Side-chain substitutions in a nanobody directed at a Hypsizygus marmoreus protein

The starting design is a 117-residue nanobody (VHH) modelled against an amidohydrolase-related domain-containing protein from Hypsizygus marmoreus, of which the sequence below may be a single domain. All structures and binding outcomes described here are computed predictions, not experimental findings.

Target: MSVKVCGYLVNEEAVLQHGIQMGLGTDGDMYTRSDTMCDSFIDIMGRAGLLGHARWVGVMVKGELRRCIALGNNDPYDYLPMPSREKIDQLKKVLHIEKEPRWYIYA

Starting design: QVQLQESGGGLVEAGGSLRLSCLGSGLYFSLRLFGWFRQAPGKEREFVASIFYKSINTNYADSVKGRFTISRDNAKNTVYLQMSSLKPEDTAVYYCAGINPKGEFVWGQGTQVTVSS

Computed backbone of the complex, before any changes:
Amino acid sequence: MSVKVCGYLVNEEAVLQHGIQMGLGTDGDMYTRSDTMCDSFIDIMGRAGLLGHARWVGVMVKGELRRCIALGNNDPYDYLPMPSREKIDQLKKVLHIEKEPRWYIYA
Amino acid sequence: QVQLQESGGGLVEAGGSLRLSCLGSGLYFSLRLFGWFRQAPGKEREFVASIFYKSINTNYADSVKGRFTISRDNAKNTVYLQMSSLKPEDTAVYYCAGINPKGEFVWGQGTQVTVSS
């Protein structure tokens, strides 16, 4: 049984811009961008009520490694149940996304 | 690994003040966000305040705004919660927490705060 996660693929530029607008960091070299995006991501999860639940993980999409905001999984050794509809809807508002979360293969 | 240990709890009269400390050990610098949470008997754990490791950005629950101040001293691996104008409803076990880059919590063991009328 392959381990899968359910969530949203990360738009890295959008996450970076959110972090800059919230005063959590700056644009710059690869390290600086990554650092800003990390704190931005934590801020986004907090706004959606998903802090401590949602995870930032790697997934495989058409052979490429992508980052995913994982909301749930089917891993029997590290199970993550899907959050409430309310929290999913709040995340959609924070990310300006109308699509439902999808399942991806864990990287 | 990171370990967090709270201190500074105790018994205080309503209107009084307390300062909680949260001392970290291990890979403390790996944590991105620090917070205080509290849990009264029979209630769910609730958010109190948070502060980022690298920035001055703070957040507070509405119930504590203007009365509590979160701060940090990264050189000492310590986060503080200055509580003032304490009320009996602030009585709870207060937990320090940290968030790692993966978004996972690291929890302390808690310190009791009791506010008498």

Residues are numbered sequentially along each chain, without an antibody numbering scheme. The nanobody sits against a target helix and its neighbouring loops. From CDR1, R32 forms salt bridges with target D35 and D39, hydrogen bonds to the D35 backbone and lies against C38 and I42, while binder L33 also meets I42. From CDR2, F52 covers target L24, D39, I42 and D43, K54 pairs with target D35, and N57 touches target L24 and hydrogen bonds to the M22 backbone. From CDR3, I99 contacts target I42 and L51, and F105 contacts target L51 and G52. Each mutant is made from, and compared with, the best design so far, called the template.

1. The predicted effect of I99V on binding, judged against the template, is an improvement. Valine keeps the contacts that isoleucine makes with target I42 and L51. The shorter branched side chain may fit more comfortably between them, although the unchanged contacts do not explain the gain. V99 is carried forward.

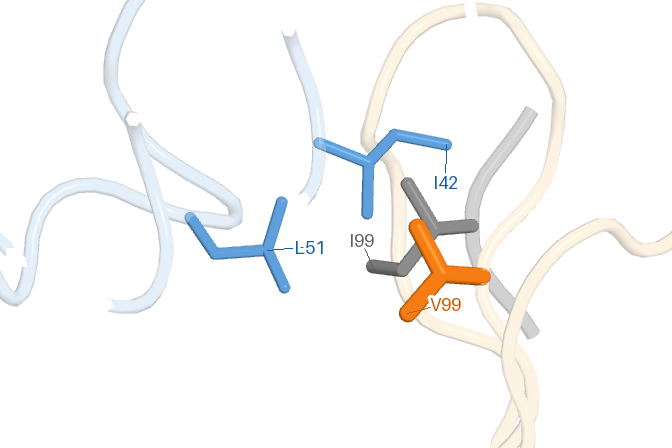
Binder substitution I99V beside target I42 and L51, with the old side chain in gray, the new one in orange and target residues in blue. Each close-up shows one of several predicted models, with close polar atoms joined by dashes; the description keeps to bonds found in a majority of the models.

2. S55T in the binder's CDR2 leaves predicted binding about as it is. Serine only grazes target G23 and L24, whereas threonine, with its added methyl group, rests against L24. This small nonpolar contact appears insufficient on its own, and the template is unchanged.

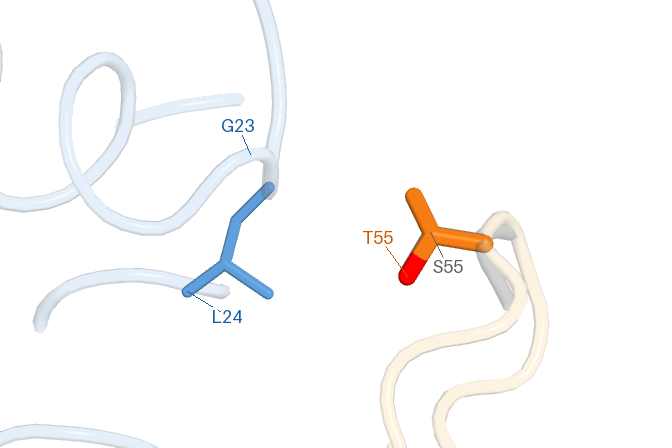
Binder S55T with target G23 and L24.

3. Against the template, S55T/N57V is predicted to be stronger. T55 again meets target L24, and V57 keeps its predecessor's contact with that leucine while giving up the hydrogen bond to the target M22 backbone. Since S55T alone is neutral, the gain seems to require V57, with or without help from T55. A nonpolar neighbour plausibly suits L24 better than an amide does. Both substitutions enter the template.

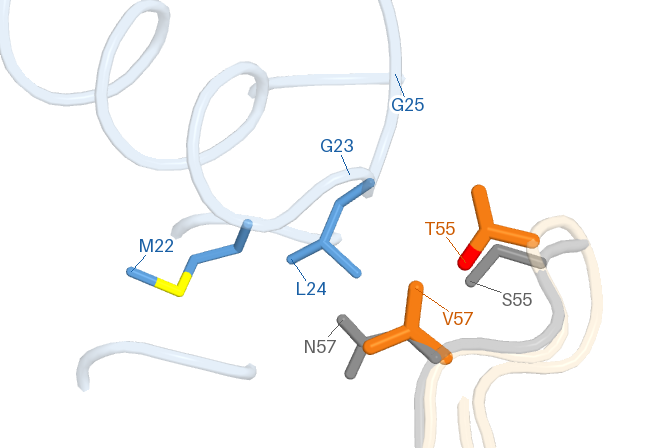
Binder S55T/N57V with target M22, G23, L24 and G25.

4. The binder with R32S is predicted to underperform the template by a wide margin. Arginine reaches both target aspartates, D35 and D39, and lays its long side chain against C38 and I42. Serine, short and uncharged, only brushes D39 and I42. The loss probably reflects the removal of charge pairing and packing together.

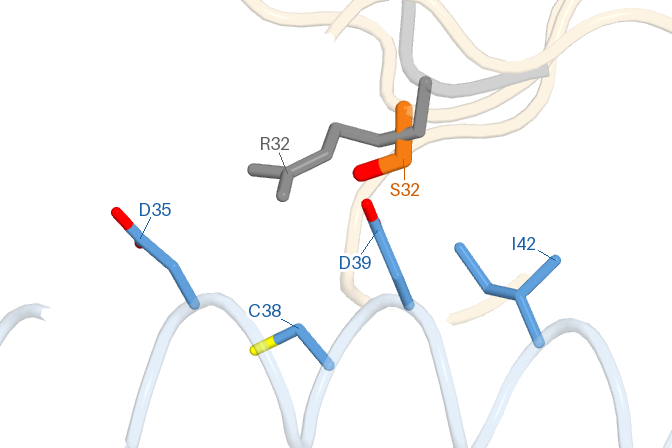
Binder R32S with target D35, C38, D39 and I42.

5. The modelled effect of R32S/K54Q on binding is a large reduction. The mutant cannot be placed reliably on the target, so its contacts are unknown. It lacks both positive side chains that pair with target D35 in the template, but R32S is already very damaging alone, and the cost of K54Q cannot be separated.

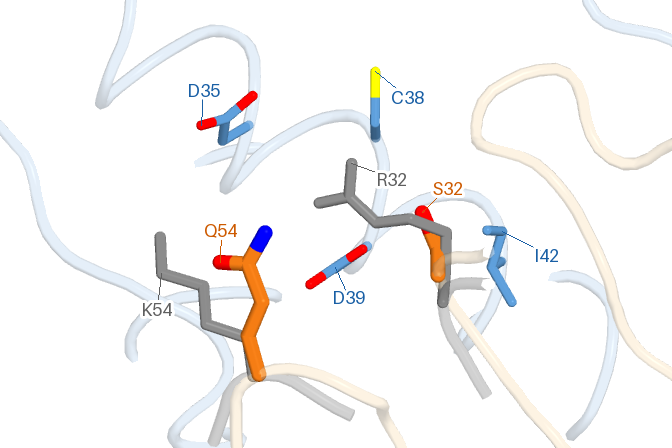
Binder R32S/K54Q with target D35, C38, D39 and I42.

6. V99W in the binder's CDR3 greatly weakens predicted binding. Valine contacts target I42 and L51, but tryptophan retains only L51. A backbone-to-backbone hydrogen bond that the template makes between binder G103 and target G52 also disappears. Together with the advantage of valine over isoleucine, this suggests a confined space in which extra bulk disturbs the loop.

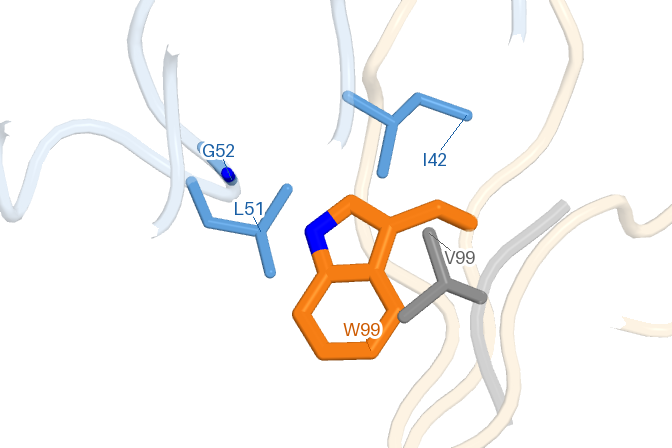
Binder V99W with target I42, L51 and G52.

7. Relative to the template, L33N is predicted to be much weaker. Both leucine and asparagine touch target I42, so the contacts alone do not account for the result. A likely reason is chemical: the amide gives up favourable interactions with water to lie against a hydrocarbon side chain that offers no hydrogen bond in return.

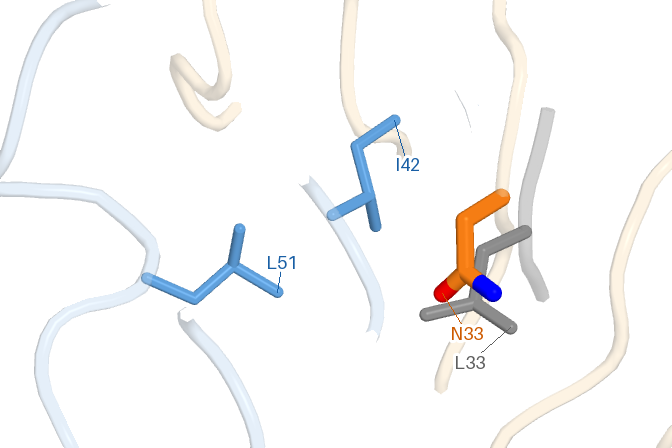
Binder L33N with target I42 and L51.

8. The binder with R32K/F52H is expected to fall far short of the template. No dependable binding arrangement emerges. Lysine keeps the charge that faces target D35 and D39 but lacks arginine's broad guanidinium group, and histidine is smaller and more polar than the phenylalanine covering target L24 and I42. Either substitution, or both, could be responsible.

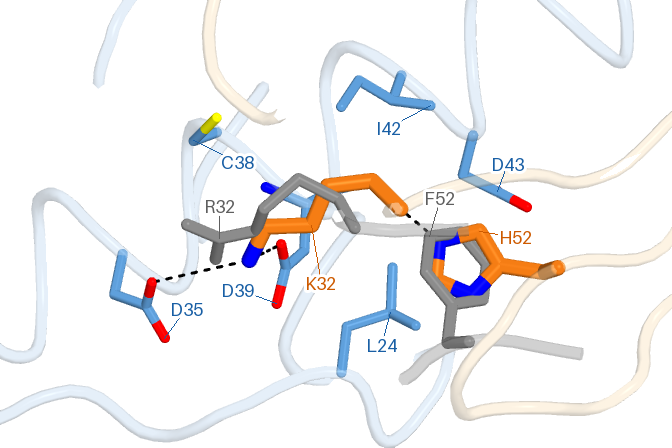
Binder R32K/F52H with target L24, D35, C38, D39, I42 and D43.

9. For R32N/F52D, the computed effect on binding is a severe reduction. Here too the position of the binder is uncertain. Asparagine cannot reproduce the salt bridges of R32, and aspartate replaces a nonpolar ring with a negative charge where the template meets target D39 and D43. Repulsion is plausible, though the two substitutions cannot be weighed separately.

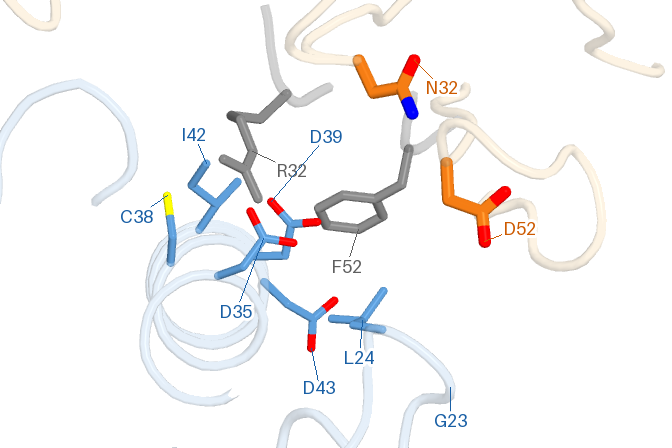
Binder R32N/F52D laid onto the template's pose, with target L24, D35, D39, I42 and D43 among the residues drawn.

10. F105M in the binder's CDR3 leaves modelled binding essentially unaltered. Methionine lies against target L51 and G52, just as phenylalanine does. A flexible nonpolar chain apparently covers this part of the target loop about as well as a ring. The template keeps F105.

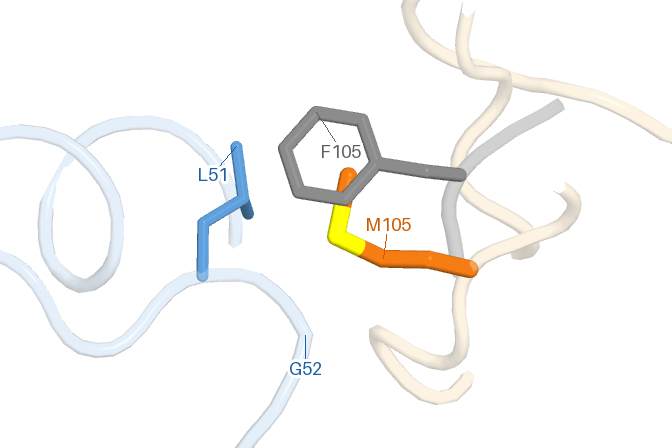
Binder F105M with target L51 and G52.

11. Compared with the template, G103N is predicted to be much stronger. Glycine offers only its backbone hydrogen bond to target G52. Asparagine preserves that bond, adds hydrogen bonds to the backbone of target L50, G52 and A54, and nestles against F41, M45 and L51. Binder L33 also gains contact with target L51. Loops often leave backbone groups available for bonding, and a compact amide that both donates and accepts hydrogen bonds seems well matched to this one. N103 joins the template.

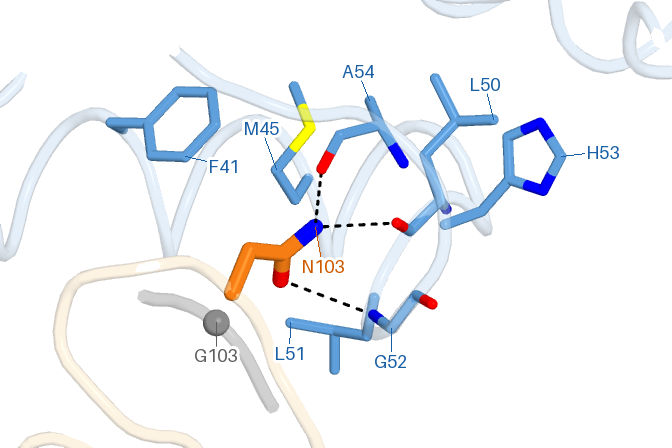
Binder G103N with target F41, M45 and the loop from L50 to A54.

12. The binder with R32Y is predicted to bind far less well than the template. Its placement is too uncertain to assign contacts. Tyrosine is large, but it has no positive charge to offer target D35 and D39. Read alongside the serine mutant, this suggests that bulk cannot stand in for arginine's chemistry.

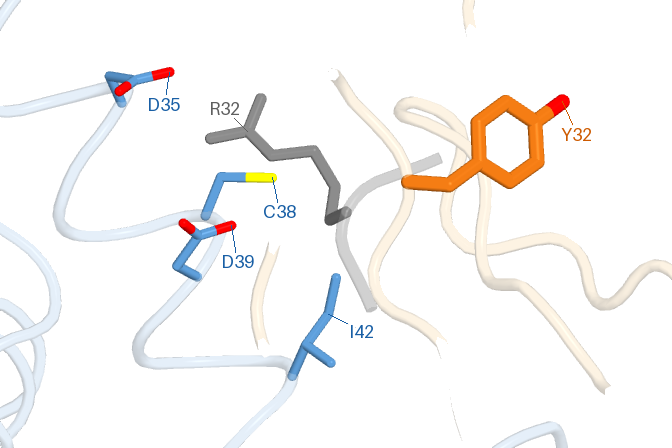
Binder R32Y laid onto the template's pose, with target D35, C38, D39 and I42.

13. The predicted effect of P101E on binding is neutral. Proline in CDR3 rests against target C38, whereas glutamate makes only glancing contact with C38 and I42. The tolerance of so different a side chain suggests that this position contributes little. The template retains P101.

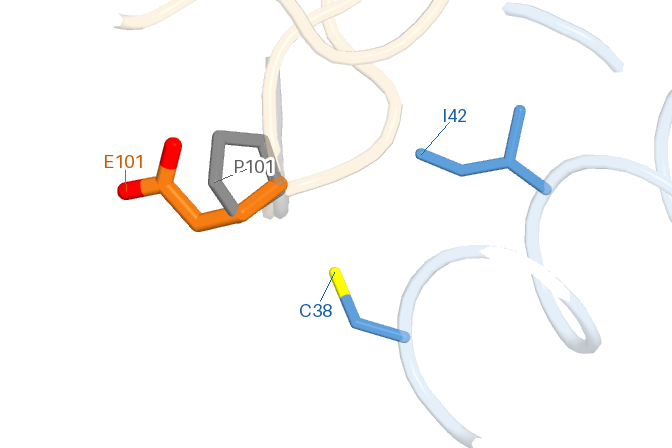
Binder P101E with target C38 and I42.

14. L33I/F52N in the binder sharply weakens computed binding. I33 keeps target I42 but loses L51, and N52 only skims target L24, abandoning D39, I42 and D43. Binder R32 loses target C38, and binder T55 loses L24. In exchange, binder K54 gains a salt bridge with target D39 and a hydrogen bond to the L24 backbone, and binder N103 reaches I42. These additions apparently fail to replace the lost packing, although neither substitution is isolated.

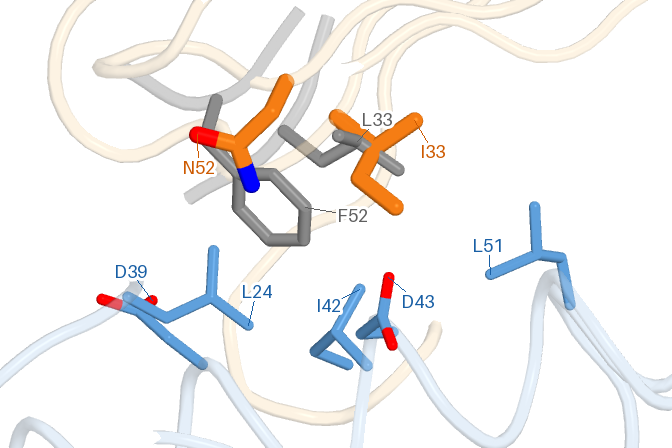
Binder L33I/F52N with target L24, D39, I42, D43 and L51.

15. Set against the template, F52Y/N103W is predicted to be far weaker. Y52 still lies on target L24 and D39 and hydrogen bonds to the backbone of D39 and D43, but no longer covers I42. W103 contacts target C38, F41 and W56, forfeiting all of asparagine's hydrogen bonds to the loop, and binder L33 loses target L51. The missing loop bonds are a plausible cause, but the tyrosine may share responsibility.

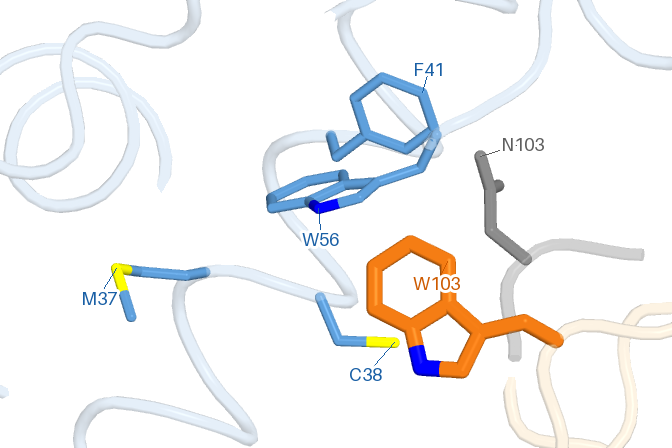
Binder N103W with target M37, C38, F41 and W56, the old binder being laid onto the new pose.

16. The binder with N103L is expected to trail the template by a large margin. Leucine is close to asparagine in size, but its side chain cannot form hydrogen bonds. It touches only target I42, leaving F41, M45 and the L50 to A54 loop, and binder L33 again loses target L51. Despite its nonpolar surroundings, this position appears to depend on polar bonding.

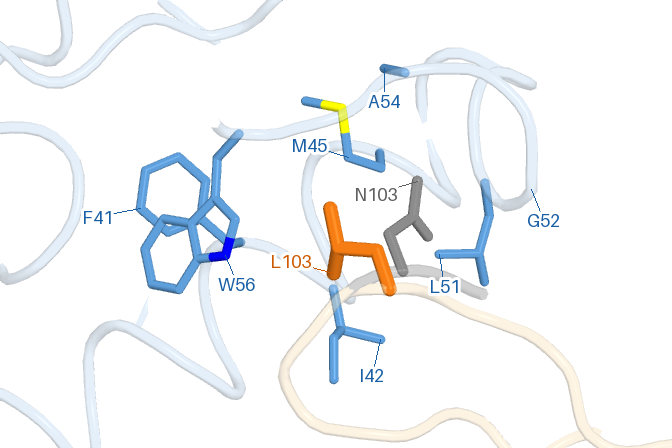
Binder N103L with target F41, I42, M45, L51, G52, A54 and W56.

17. The modelled effect of F105V on binding is negligible. Valine maintains the contacts with target L51 and G52 despite being much smaller than phenylalanine. As with methionine, modest nonpolar coverage seems sufficient here. F105 stays in the template.

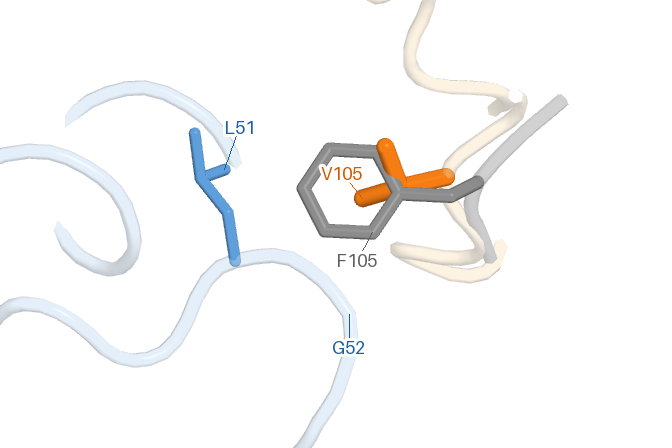
Binder F105V with target L51 and G52.

18. F52L in the binder's CDR2 substantially weakens predicted binding. Of the target residues beneath the phenylalanine ring, L24, D39, I42 and D43, leucine keeps only I42. Binder V57 also loses contact with L24. Hydrophobicity alone therefore seems inadequate, and the broad, flat ring is probably needed to span the gap between helix and loop.

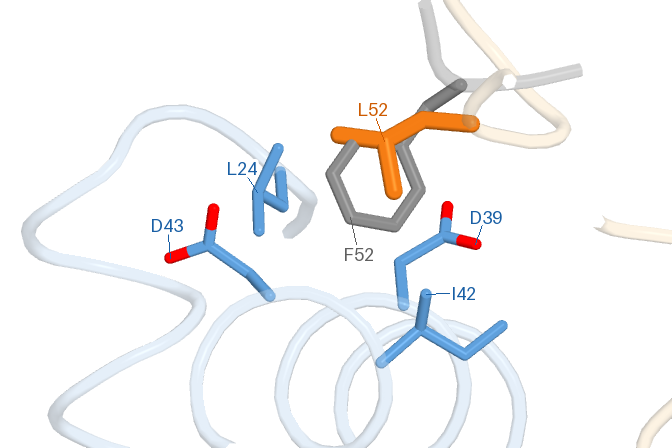
Binder F52L with target L24, D39, I42 and D43.

19. Versus the template, L33Y/N103L is predicted to be much weaker. Y33 preserves the contacts with target I42 and L51, but L103 exchanges the loop hydrogen bonds for contact with target C38 and I42. Framework residues become involved, with binder F37 meeting target G46 and L51 and binder E44 hydrogen bonding to target S84, which suggests a shifted pose. N103L is very damaging alone, so the effect of L33Y remains unresolved.

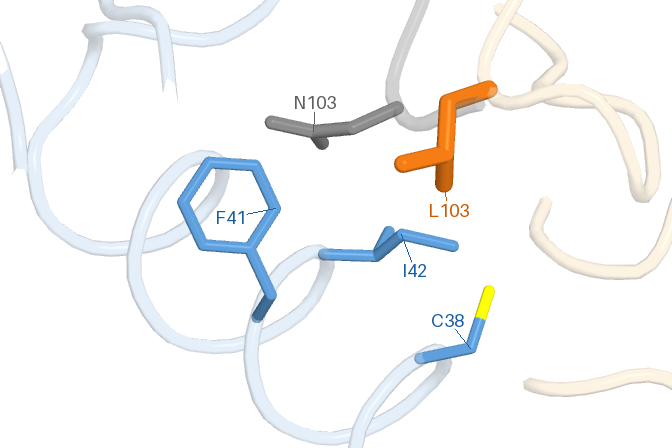
Binder N103L with target C38, F41 and I42, the old binder being laid onto the new pose.

The best design overall is the mutant from paragraph 11, which carries S55T/N57V/I99V/G103N. Its interface is modelled with confidence, and it is predicted to bind far better than the starting design.

Final design: QVQLQESGGGLVEAGGSLRLSCLGSGLYFSLRLFGWFRQAPGKEREFVASIFYKTIVTNYADSVKGRFTISRDNAKNTVYLQMSSLKPEDTAVYYCAGVNPKNEFVWGQGTQVTVSS

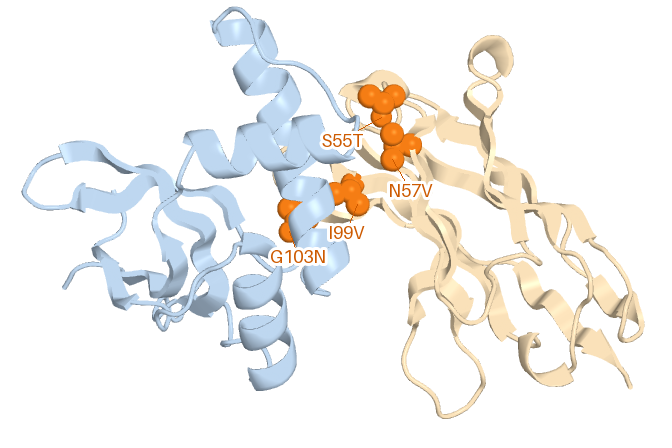
The final complex, with the target in pale blue, the binder in pale orange and side chains that differ from the start as orange spheres.

The predictions favor a binder whose interface is carried by arginine at 32, phenylalanine at 52 and asparagine at 103. The arginine pairs with target D35 and D39, accompanied at D35 by binder K54, whose separate contribution is untested. The phenylalanine spans target L24 and the helix around I42, and the asparagine bonds to the backbone of the target's L50 to A54 loop. Nonpolar side chains of modest size are favored around these anchors: leucine at binder 33 and valine at 99 against target I42 and L51, and valine at 57, alongside T55, against target L24. Binder position 105 accepts phenylalanine, methionine or valine, and 101 accepts proline or glutamate. The predictions argue against removing the charge at binder 32, replacing the ring at 52 with a smaller side chain, placing a polar amide at 33, crowding 99, or trading the hydrogen bonds at 103 for hydrophobic bulk.